# Designing a nanobody against uracil phosphoribosyltransferase

The target is uracil phosphoribosyltransferase from Gammaproteobacteria.

Target sequence: MKVVEVKHPLVKHKLGLMREADISTKRFRELASEVGSLLTYEATADLETEKVTIDGWCGKVEVEQIKGKKLP

Starting nanobody: EVQLVESGGGLVQPGGSLRLSCAASGFTYDTLLESWVRQAPGKGLEWIGVILDTGRIAYNPSLKSLVTISRDNSKNTLYLQMNSLRAEDTATYYCARLVEPDEGGRPRLLLIWGQGTTVTVSS

Backbone model:
Amino acid sequence: MKVVEVKHPLVKHKLGLMREADISTKRFRELASEVGSLLTYEATADLETEKVTIDGWCGKVEVEQIKGKKLP
Amino acid sequence: EVQLVESGGGLVQPGGSLRLSCAASGFTYDTLLESWVRQAPGKGLEWIGVILDTGRIAYNPSLKSLVTISRDNSKNTLYLQMNSLRAEDTATYYCARLVEPDEGGRPRLLLIWGQGTTVTVSS
Repeated sequence: MKVVEVKHPLVKHKLGLMREADISTKRFRELASEVGSLLTYEATADLETEKVTIDGWCGKVEVEQIKGKKLP
Repeated sequence: EVQLVESGGGLVQPGGSLRLSCAASGFTYDTLLESWVRQAPGKGLEWIGVILDTGRIAYNPSLKSLVTISRDNSKNTLYLQMNSLRAEDTATYYCARLVEPDEGGRPRLLLIWGQGTTVTVSS
């Protein structure tokens, strides 16, 4: 079991809009998609990264990539 | 002590159906939202759908023809019904709750996740 504190103010704001009695079905679904994406973002905040050298515009640069995992 | 326990995963043939369960216990917090999320092998997290404390449900548009979320309040259990399953639906499925502890003072939001249940769709 994992517990993450969600500090992003947009999550509370969007939840408030979704609770309005006269919200349209279309707007409700749009907000739910936004909240769903924000929650998955918060849940991945503890993923480890590793430094990798790539060919950049002005030569080799060091960037961070997610360690050991393949993301879409 | 708070627990979320997913169950119902397993091996299923393409075109098959499966119902996942998420039993919650020990929650004394106000629950604002419950959700199902999945992670395919080697991929990131994908939200499946949400159900608010008002009872309204919304699904990820890419999955809306596949899934149905429901809740049994008497058992404090959330369900995910999946139909017409495909190999690409192979994943670990997690349930989650977004809660607001009744602590007074500064508001807090906690996202609580279960351990997940694995679904494998293979012929």

All structures and binding outcomes here are computed predictions, not measurements.

## Round 1: R108Y

What happens when R108Y puts an aromatic ring in the binder's CDR3 loop? Predicted binding stays about the same. Arginine's salt bridge to target E5 gives way to tyrosine packing against target E5 and K7. Elsewhere, binder L33 reaches target L15, and binder R106 gains a backbone hydrogen bond to target K12. These additions may offset the lost charge pair.

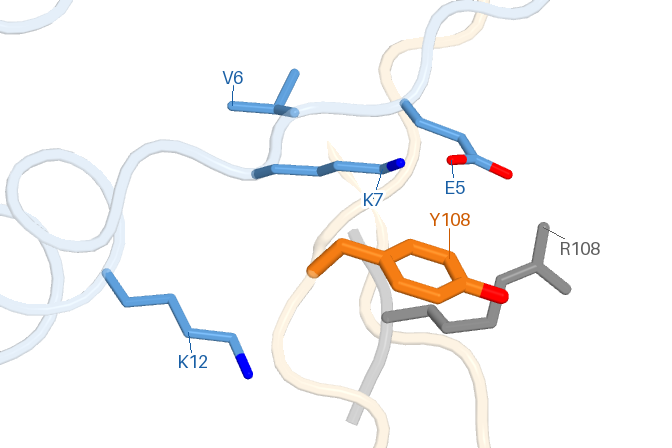
R108Y is shown with the old side chain in gray, the new one in orange, and target E5, V6, K7 and K12 in blue. Dashes in these pictures mark polar contacts in a single prediction; the text follows the consensus of the predictions, so the two can differ.

## Round 2: L98H

How does a more polar CDR3 side chain, from L98H, fare? The modelled interaction is essentially unchanged. Histidine keeps leucine's contact with target L39 and adds target L15. Binder L33 and L109 also meet that L15, and binder L52 meets target R19, so extra contacts need not bring a gain.

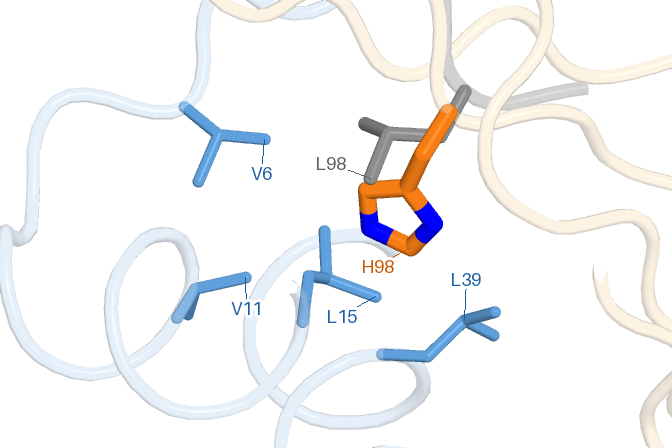
L98H appears beside target V6, V11, L15 and L39.

## Round 3: T31I and E103S

Do T31I in CDR1 and E103S in CDR3 make a difference? The pair is computed to be neutral. Neither position has a steady contact with the target before or after, which probably explains why adding a hydrophobic group and removing a charge matter so little.

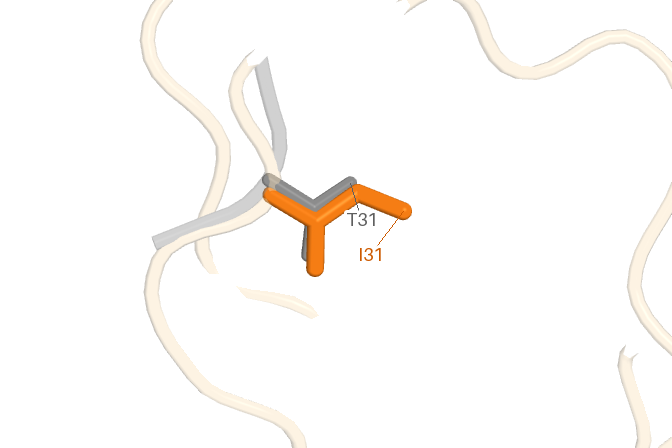
T31I is shown with no target residue close enough to draw.

## Round 4: T54V and L98K

What follows from T54V in CDR2 together with L98K in CDR3? The design is predicted to bind worse. In the running best, binder T54 grazes target R19 and binder L98 rests against target L39. The variant cannot be placed reliably, so its contacts are unknown. Burying lysine's charge among hydrophobic residues is a plausible cost, though T54V may contribute.

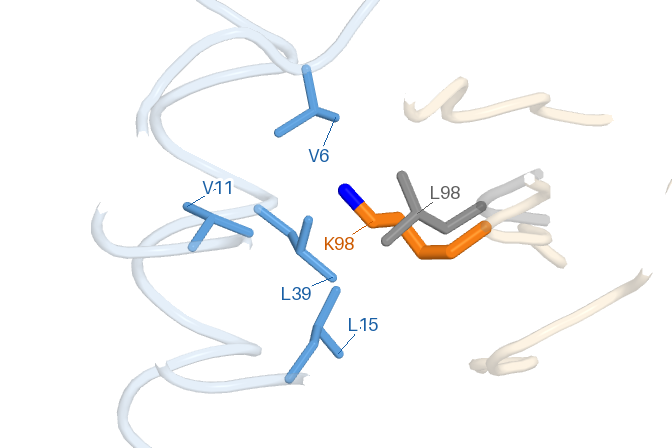
L98K is drawn with target V6, V11, L15 and L39.

## Round 5: L33W, R56F and L110K

How does the binder respond to one mutation in each CDR, namely L33W, R56F and L110K? The modelled interaction gets weaker. Beforehand, binder L33 lightly touches target L15, V35 and L39, binder R56 lies against target F28, and binder L110 covers target V3 and E5. No dependable bound arrangement emerges afterward. Tryptophan might crowd the target's helices, or lysine might spoil hydrophobic packing, but the effects cannot be separated.

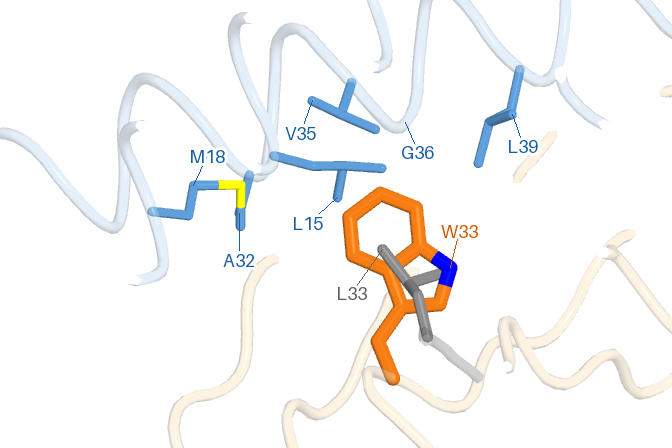
L33W is shown among target L15, M18, A32, V35, G36 and L39.

## Round 6: E34M and P107S

What do E34M in CDR1 and P107S in CDR3 do together? They leave the predicted stability of the complex about where it is. Binder position 34 has no steady partner in either form. Proline at 107 only brushes target K12, whereas serine hydrogen-bonds to it, including through the backbone. Binder L33 and L98 also reach target L15, yet the richer contacts yield no clear benefit.

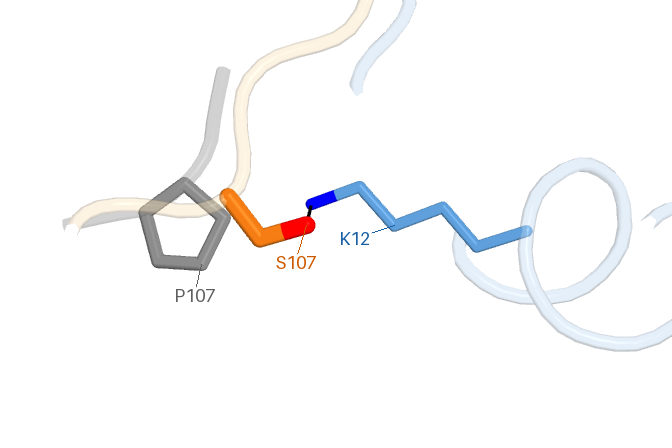
P107S appears next to target K12.

## Round 7: E34M, T54N and P107S

Does adding T54N in CDR2 to E34M and P107S alter the picture? Predicted binding again matches the running best. Asparagine loses threonine's faint contact with target R19, and binder M34 still has no steady partner. This time binder S107 merely skims target K12, suggesting that its hydrogen bonds are easily lost.

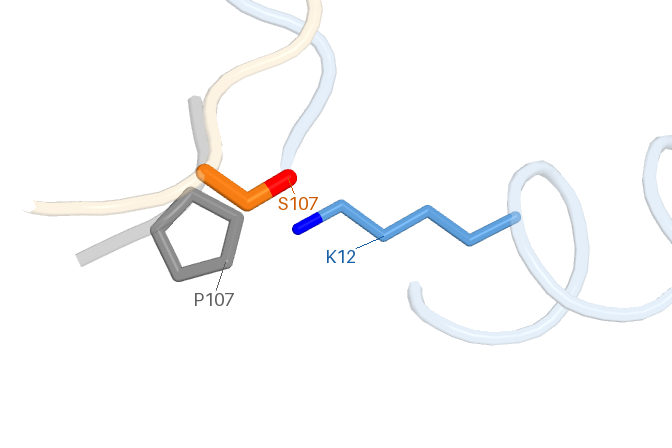
P107S is drawn with target K12.

## Round 8: D102R

What does reversing a CDR3 charge with D102R do? The modelled interaction holds about level. Neither aspartate nor arginine makes a lasting target contact here, so the charge probably has no close partner to attract or repel.

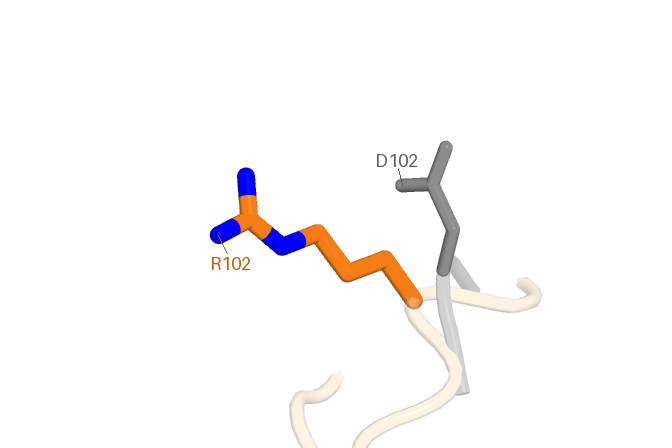
D102R is shown with no target residue within drawing range.

## Round 9: R56L, L111M and I112M

How do R56L in CDR2 and L111M and I112M in CDR3 fare? The combination is computed to be neutral. Binder position 56 still meets target F28, and position 112 still covers target M1 and V3. Binder M111 retains leucine's backbone hydrogen bond to target V4 and its packing against target L39. Flexible, hydrophobic methionine seems an adequate stand-in at both sites.

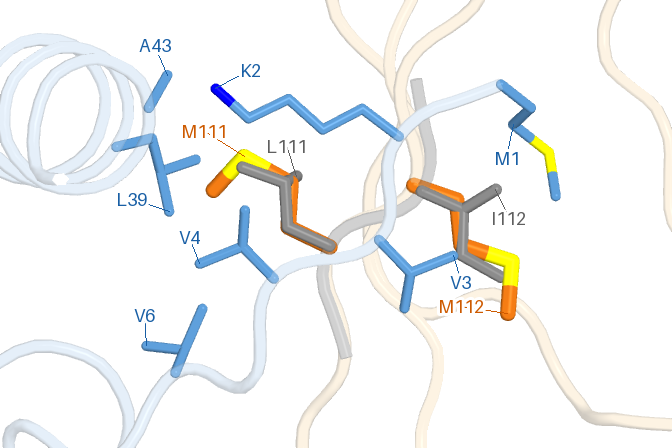
L111M and I112M appear with target M1, K2, V3, V4, V6, L39 and A43.

## Round 10: L32S, R56N and P107T

What if L32S, R56N and P107T put a small polar residue in each CDR? The design is predicted to bind about as well as the running best. Serine trades a glancing contact with target L15 for a hydrogen bond to target R19, asparagine stays against target F28, and threonine gains a backbone hydrogen bond to target K12. Other binder residues add packing around target L15 and R19. The new bonds may only repay the cost of shedding water.

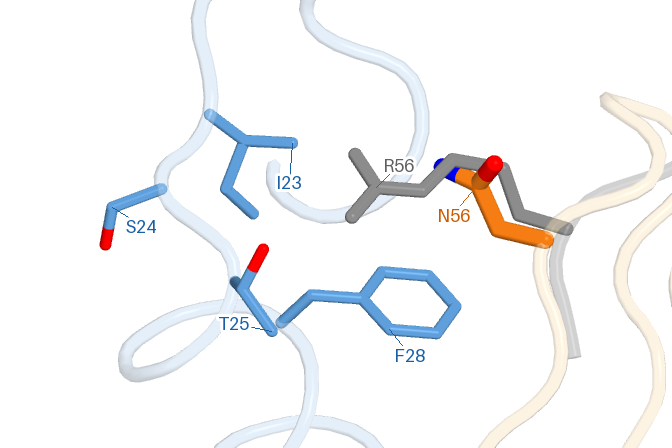
R56N is shown near target I23, S24, T25 and F28.

## Round 11: T54F and R108K

Where do T54F in CDR2 and R108K in CDR3 lead? The modelled interaction hardly moves. Phenylalanine loses the light touch on target R19 and finds no steady replacement. Lysine packs against target E5 without arginine's salt bridge, another sign that this bridge is dispensable.

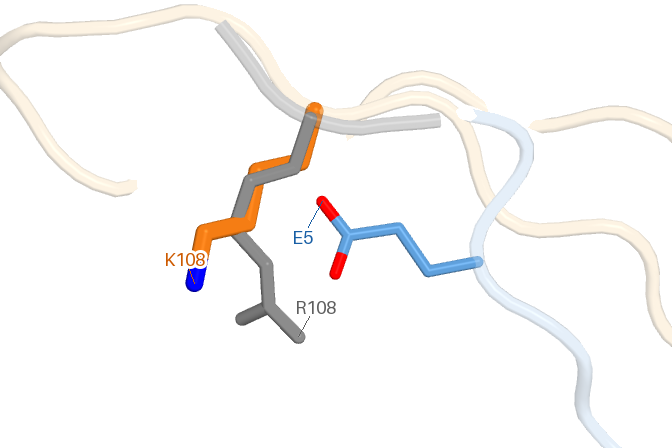
R108K is drawn beside target E5.

## Round 12: T31I

What does T31I do alone? It is computed to be neutral, as it is alongside E103S. Neither threonine nor isoleucine at this CDR1 position engages the target steadily.

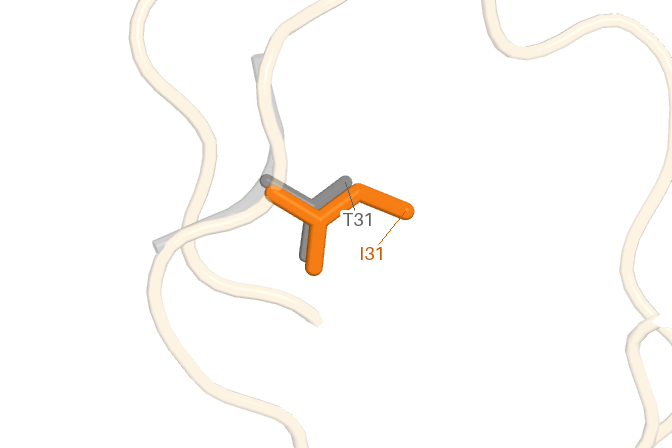
T31I appears with no target residue near enough to include.

## Round 13: A58K and I112A

What comes of lengthening a CDR2 side chain with A58K while shortening one in CDR3 with I112A? The pair is predicted to destabilize the complex. Binder A58 originally sits against target F28, and binder I112 against target M1 and V3. The variant's placement is too uncertain to read. Lysine may not fit alanine's space, and trimming isoleucine may sacrifice hydrophobic contact. The starting design remains the running best.

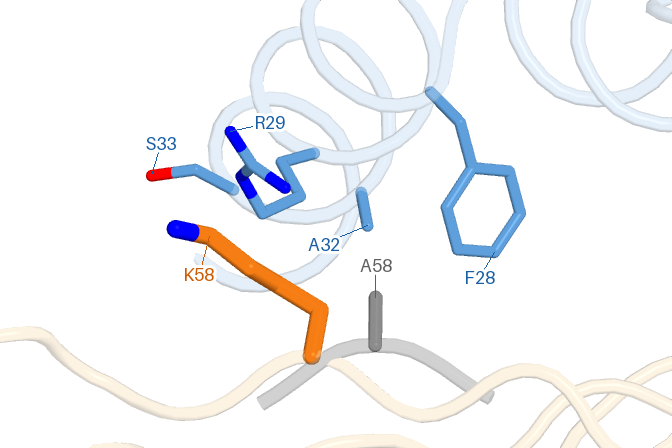
A58K is shown with target F28, R29, A32 and S33.

## Round 14: L111F

How does an aromatic ring in CDR3, from L111F, affect the design? The modelled interaction gets stronger, and this becomes the running best. Phenylalanine preserves the backbone hydrogen bond to target V4 and the contact with target L39, while also reaching target A43. The ring probably fills the hydrophobic space between the target's strand and helix more fully than leucine or methionine.

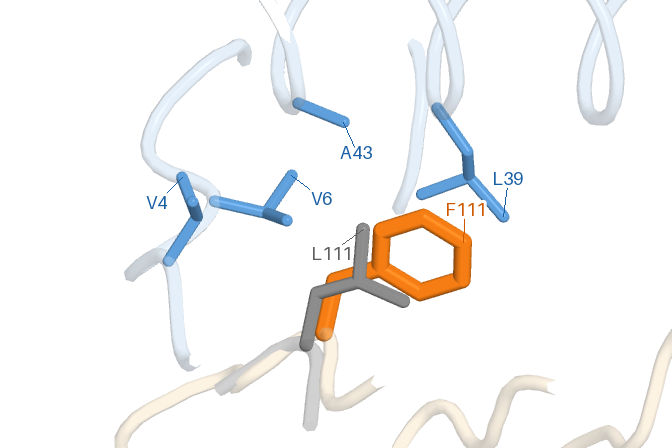
L111F is drawn among target V4, V6, L39 and A43.

## Round 15: R56K, I57V and L109V

With L111F carried forward, what do the conservative mutations R56K and I57V in CDR2 and L109V in CDR3 do? The design is predicted to bind far worse and is set aside. In the running best, binder R56 lies against target F28, which binder I57 just grazes. Binder L109 pairs its backbone with target V6 and packs against target V6 and K12.

The variant has no trustworthy placement. Since position 56 accepts other residues in earlier rounds, shortening L109 is a reasonable suspect, but it is not tested alone.

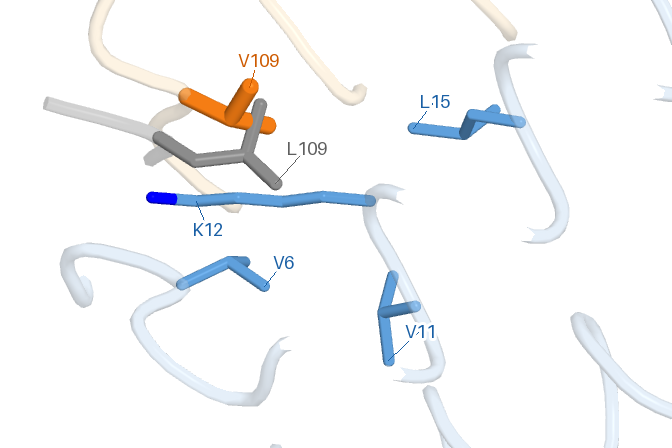
L109V appears with target V6, V11, K12 and L15.

## Round 16: P101V, P107S and R108H

What happens when P101V, P107S and R108H all alter CDR3? The set is computed to be favorable, and all three join the running best. Binder position 101 stays without a steady contact. Serine hydrogen-bonds to target K12, including through the backbone, where proline has no stable contact. Histidine replaces arginine's salt bridge and packing at target E5 with a hydrogen bond, while binder L109 loses its packing against target V6.

Removing two prolines may let the loop settle differently. Serine makes the same bonds in round 6 without a gain, so credit belongs to the combination.

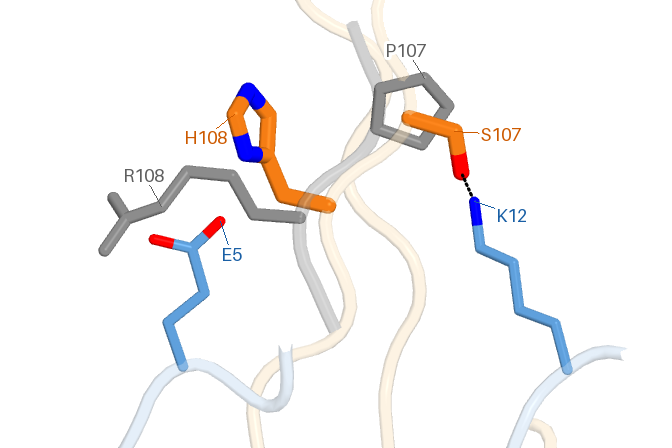
R108H and P107S are shown with target E5 and K12.

## Round 17: E34M and D102P

How does this running best respond to E34M in CDR1 and D102P in CDR3? The pair is predicted to stabilize the complex, and both are kept. Neither position touches the target steadily before or after, and binder L109 loses contact with target V11, so the contacts do not explain the gain. An effect on loop shape is possible.

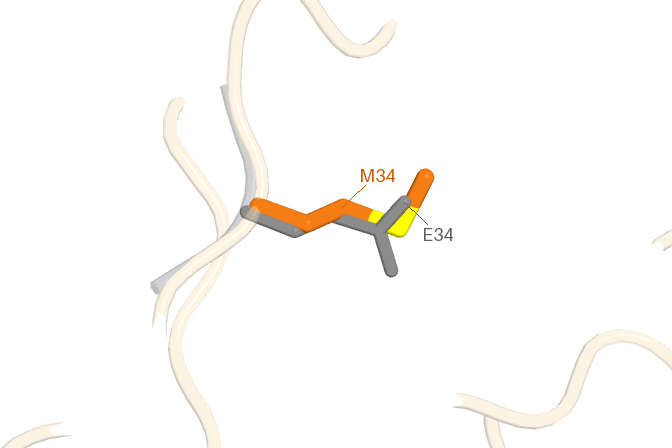
E34M is shown without target residues, as none is close enough.

## Round 18: R56M, S107D and F111Y

What results from R56M in CDR2 with S107D and F111Y in CDR3? The modelled interaction gets much weaker, and none is kept. Methionine maintains the contact with target F28. Aspartate swaps a backbone hydrogen bond to target K12 for a salt bridge, and binder E100 also pairs with that lysine.

Tyrosine keeps the backbone bond to target V4 and the contact with target L39, but stops packing against target V4 and A43. Binder W113 also loses its packing against target V4. Tyrosine's hydroxyl may suit this hydrophobic site poorly, although the other mutations could share the blame.

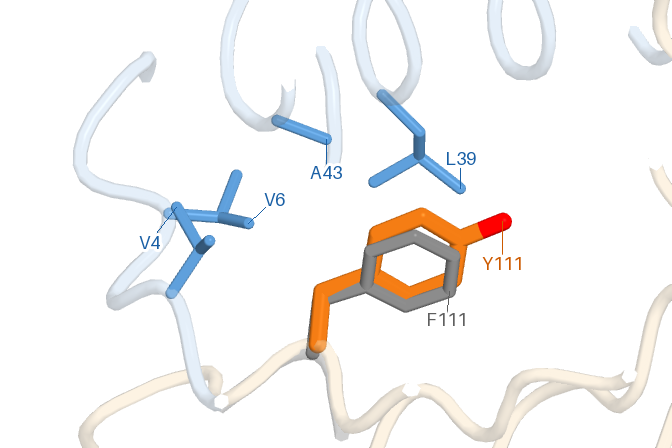
F111Y is drawn with target V4, V6, L39 and A43.

## Round 19: L32Y

What does a larger CDR1 side chain, from L32Y, bring? The mutation is computed to be unfavorable, so the running best stands. Tyrosine packs against target L15, which leucine only brushes. That closer contact does not account for the loss, though the ring's bulk might strain the loop.

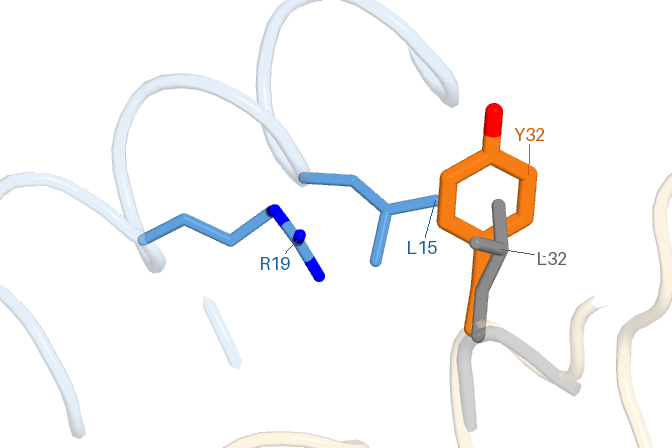
L32Y appears beside target L15 and R19.

## The final design

The overall best comes from round 17 and carries E34M, P101V, D102P, P107S, R108H and L111F. It is predicted to bind far better than the start, with moderate confidence in the modelled interface.

Final sequence: EVQLVESGGGLVQPGGSLRLSCAASGFTYDTLLMSWVRQAPGKGLEWIGVILDTGRIAYNPSLKSLVTISRDNSKNTLYLQMNSLRAEDTATYYCARLVEVPEGGRSHLLFIWGQGTTVTVSS

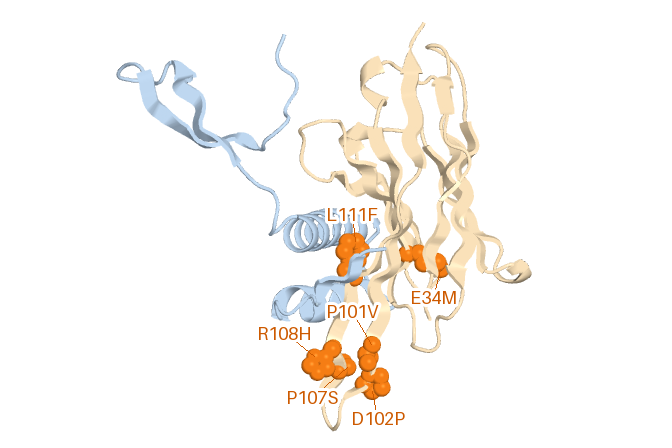
The final complex shows the target in pale blue and the binder in pale orange, with side chains that differ from the start as orange spheres.

## What this target wants from a binder

The predictions favor a binder that runs alongside the target's first strand, with binder L109, F111 and W113 making backbone hydrogen bonds to target V6, V4 and K2. Sizeable hydrophobic side chains suit this stretch, including binder L110 and I112 over target V3. Phenylalanine at binder position 111, against target V4, L39 and A43, is the only mutation predicted to help when tested alone.

On the target's helices, the models retain hydrophobic packing from binder L45, W47, L52 and L98, a small A58 beside target F28, and a salt bridge from binder D53 to target R19, though most of these positions are never varied. Binder position 56 tolerates several chemistries. Near target K12 and E5, the favored design uses the hydrogen-bonding binder residues S107 and H108, whose support, like that for binder M34, V101 and P102, comes only from combinations.

The predictions argue against tyrosine at binder position 32. More tentatively, since these mutations come in groups, they discourage lysine at 58, 98 or 110, tryptophan at 33, shorter side chains at 109 or 112, aspartate at 107 and tyrosine at 111. Overall, they favor preserving snug hydrophobic packing over adding salt bridges.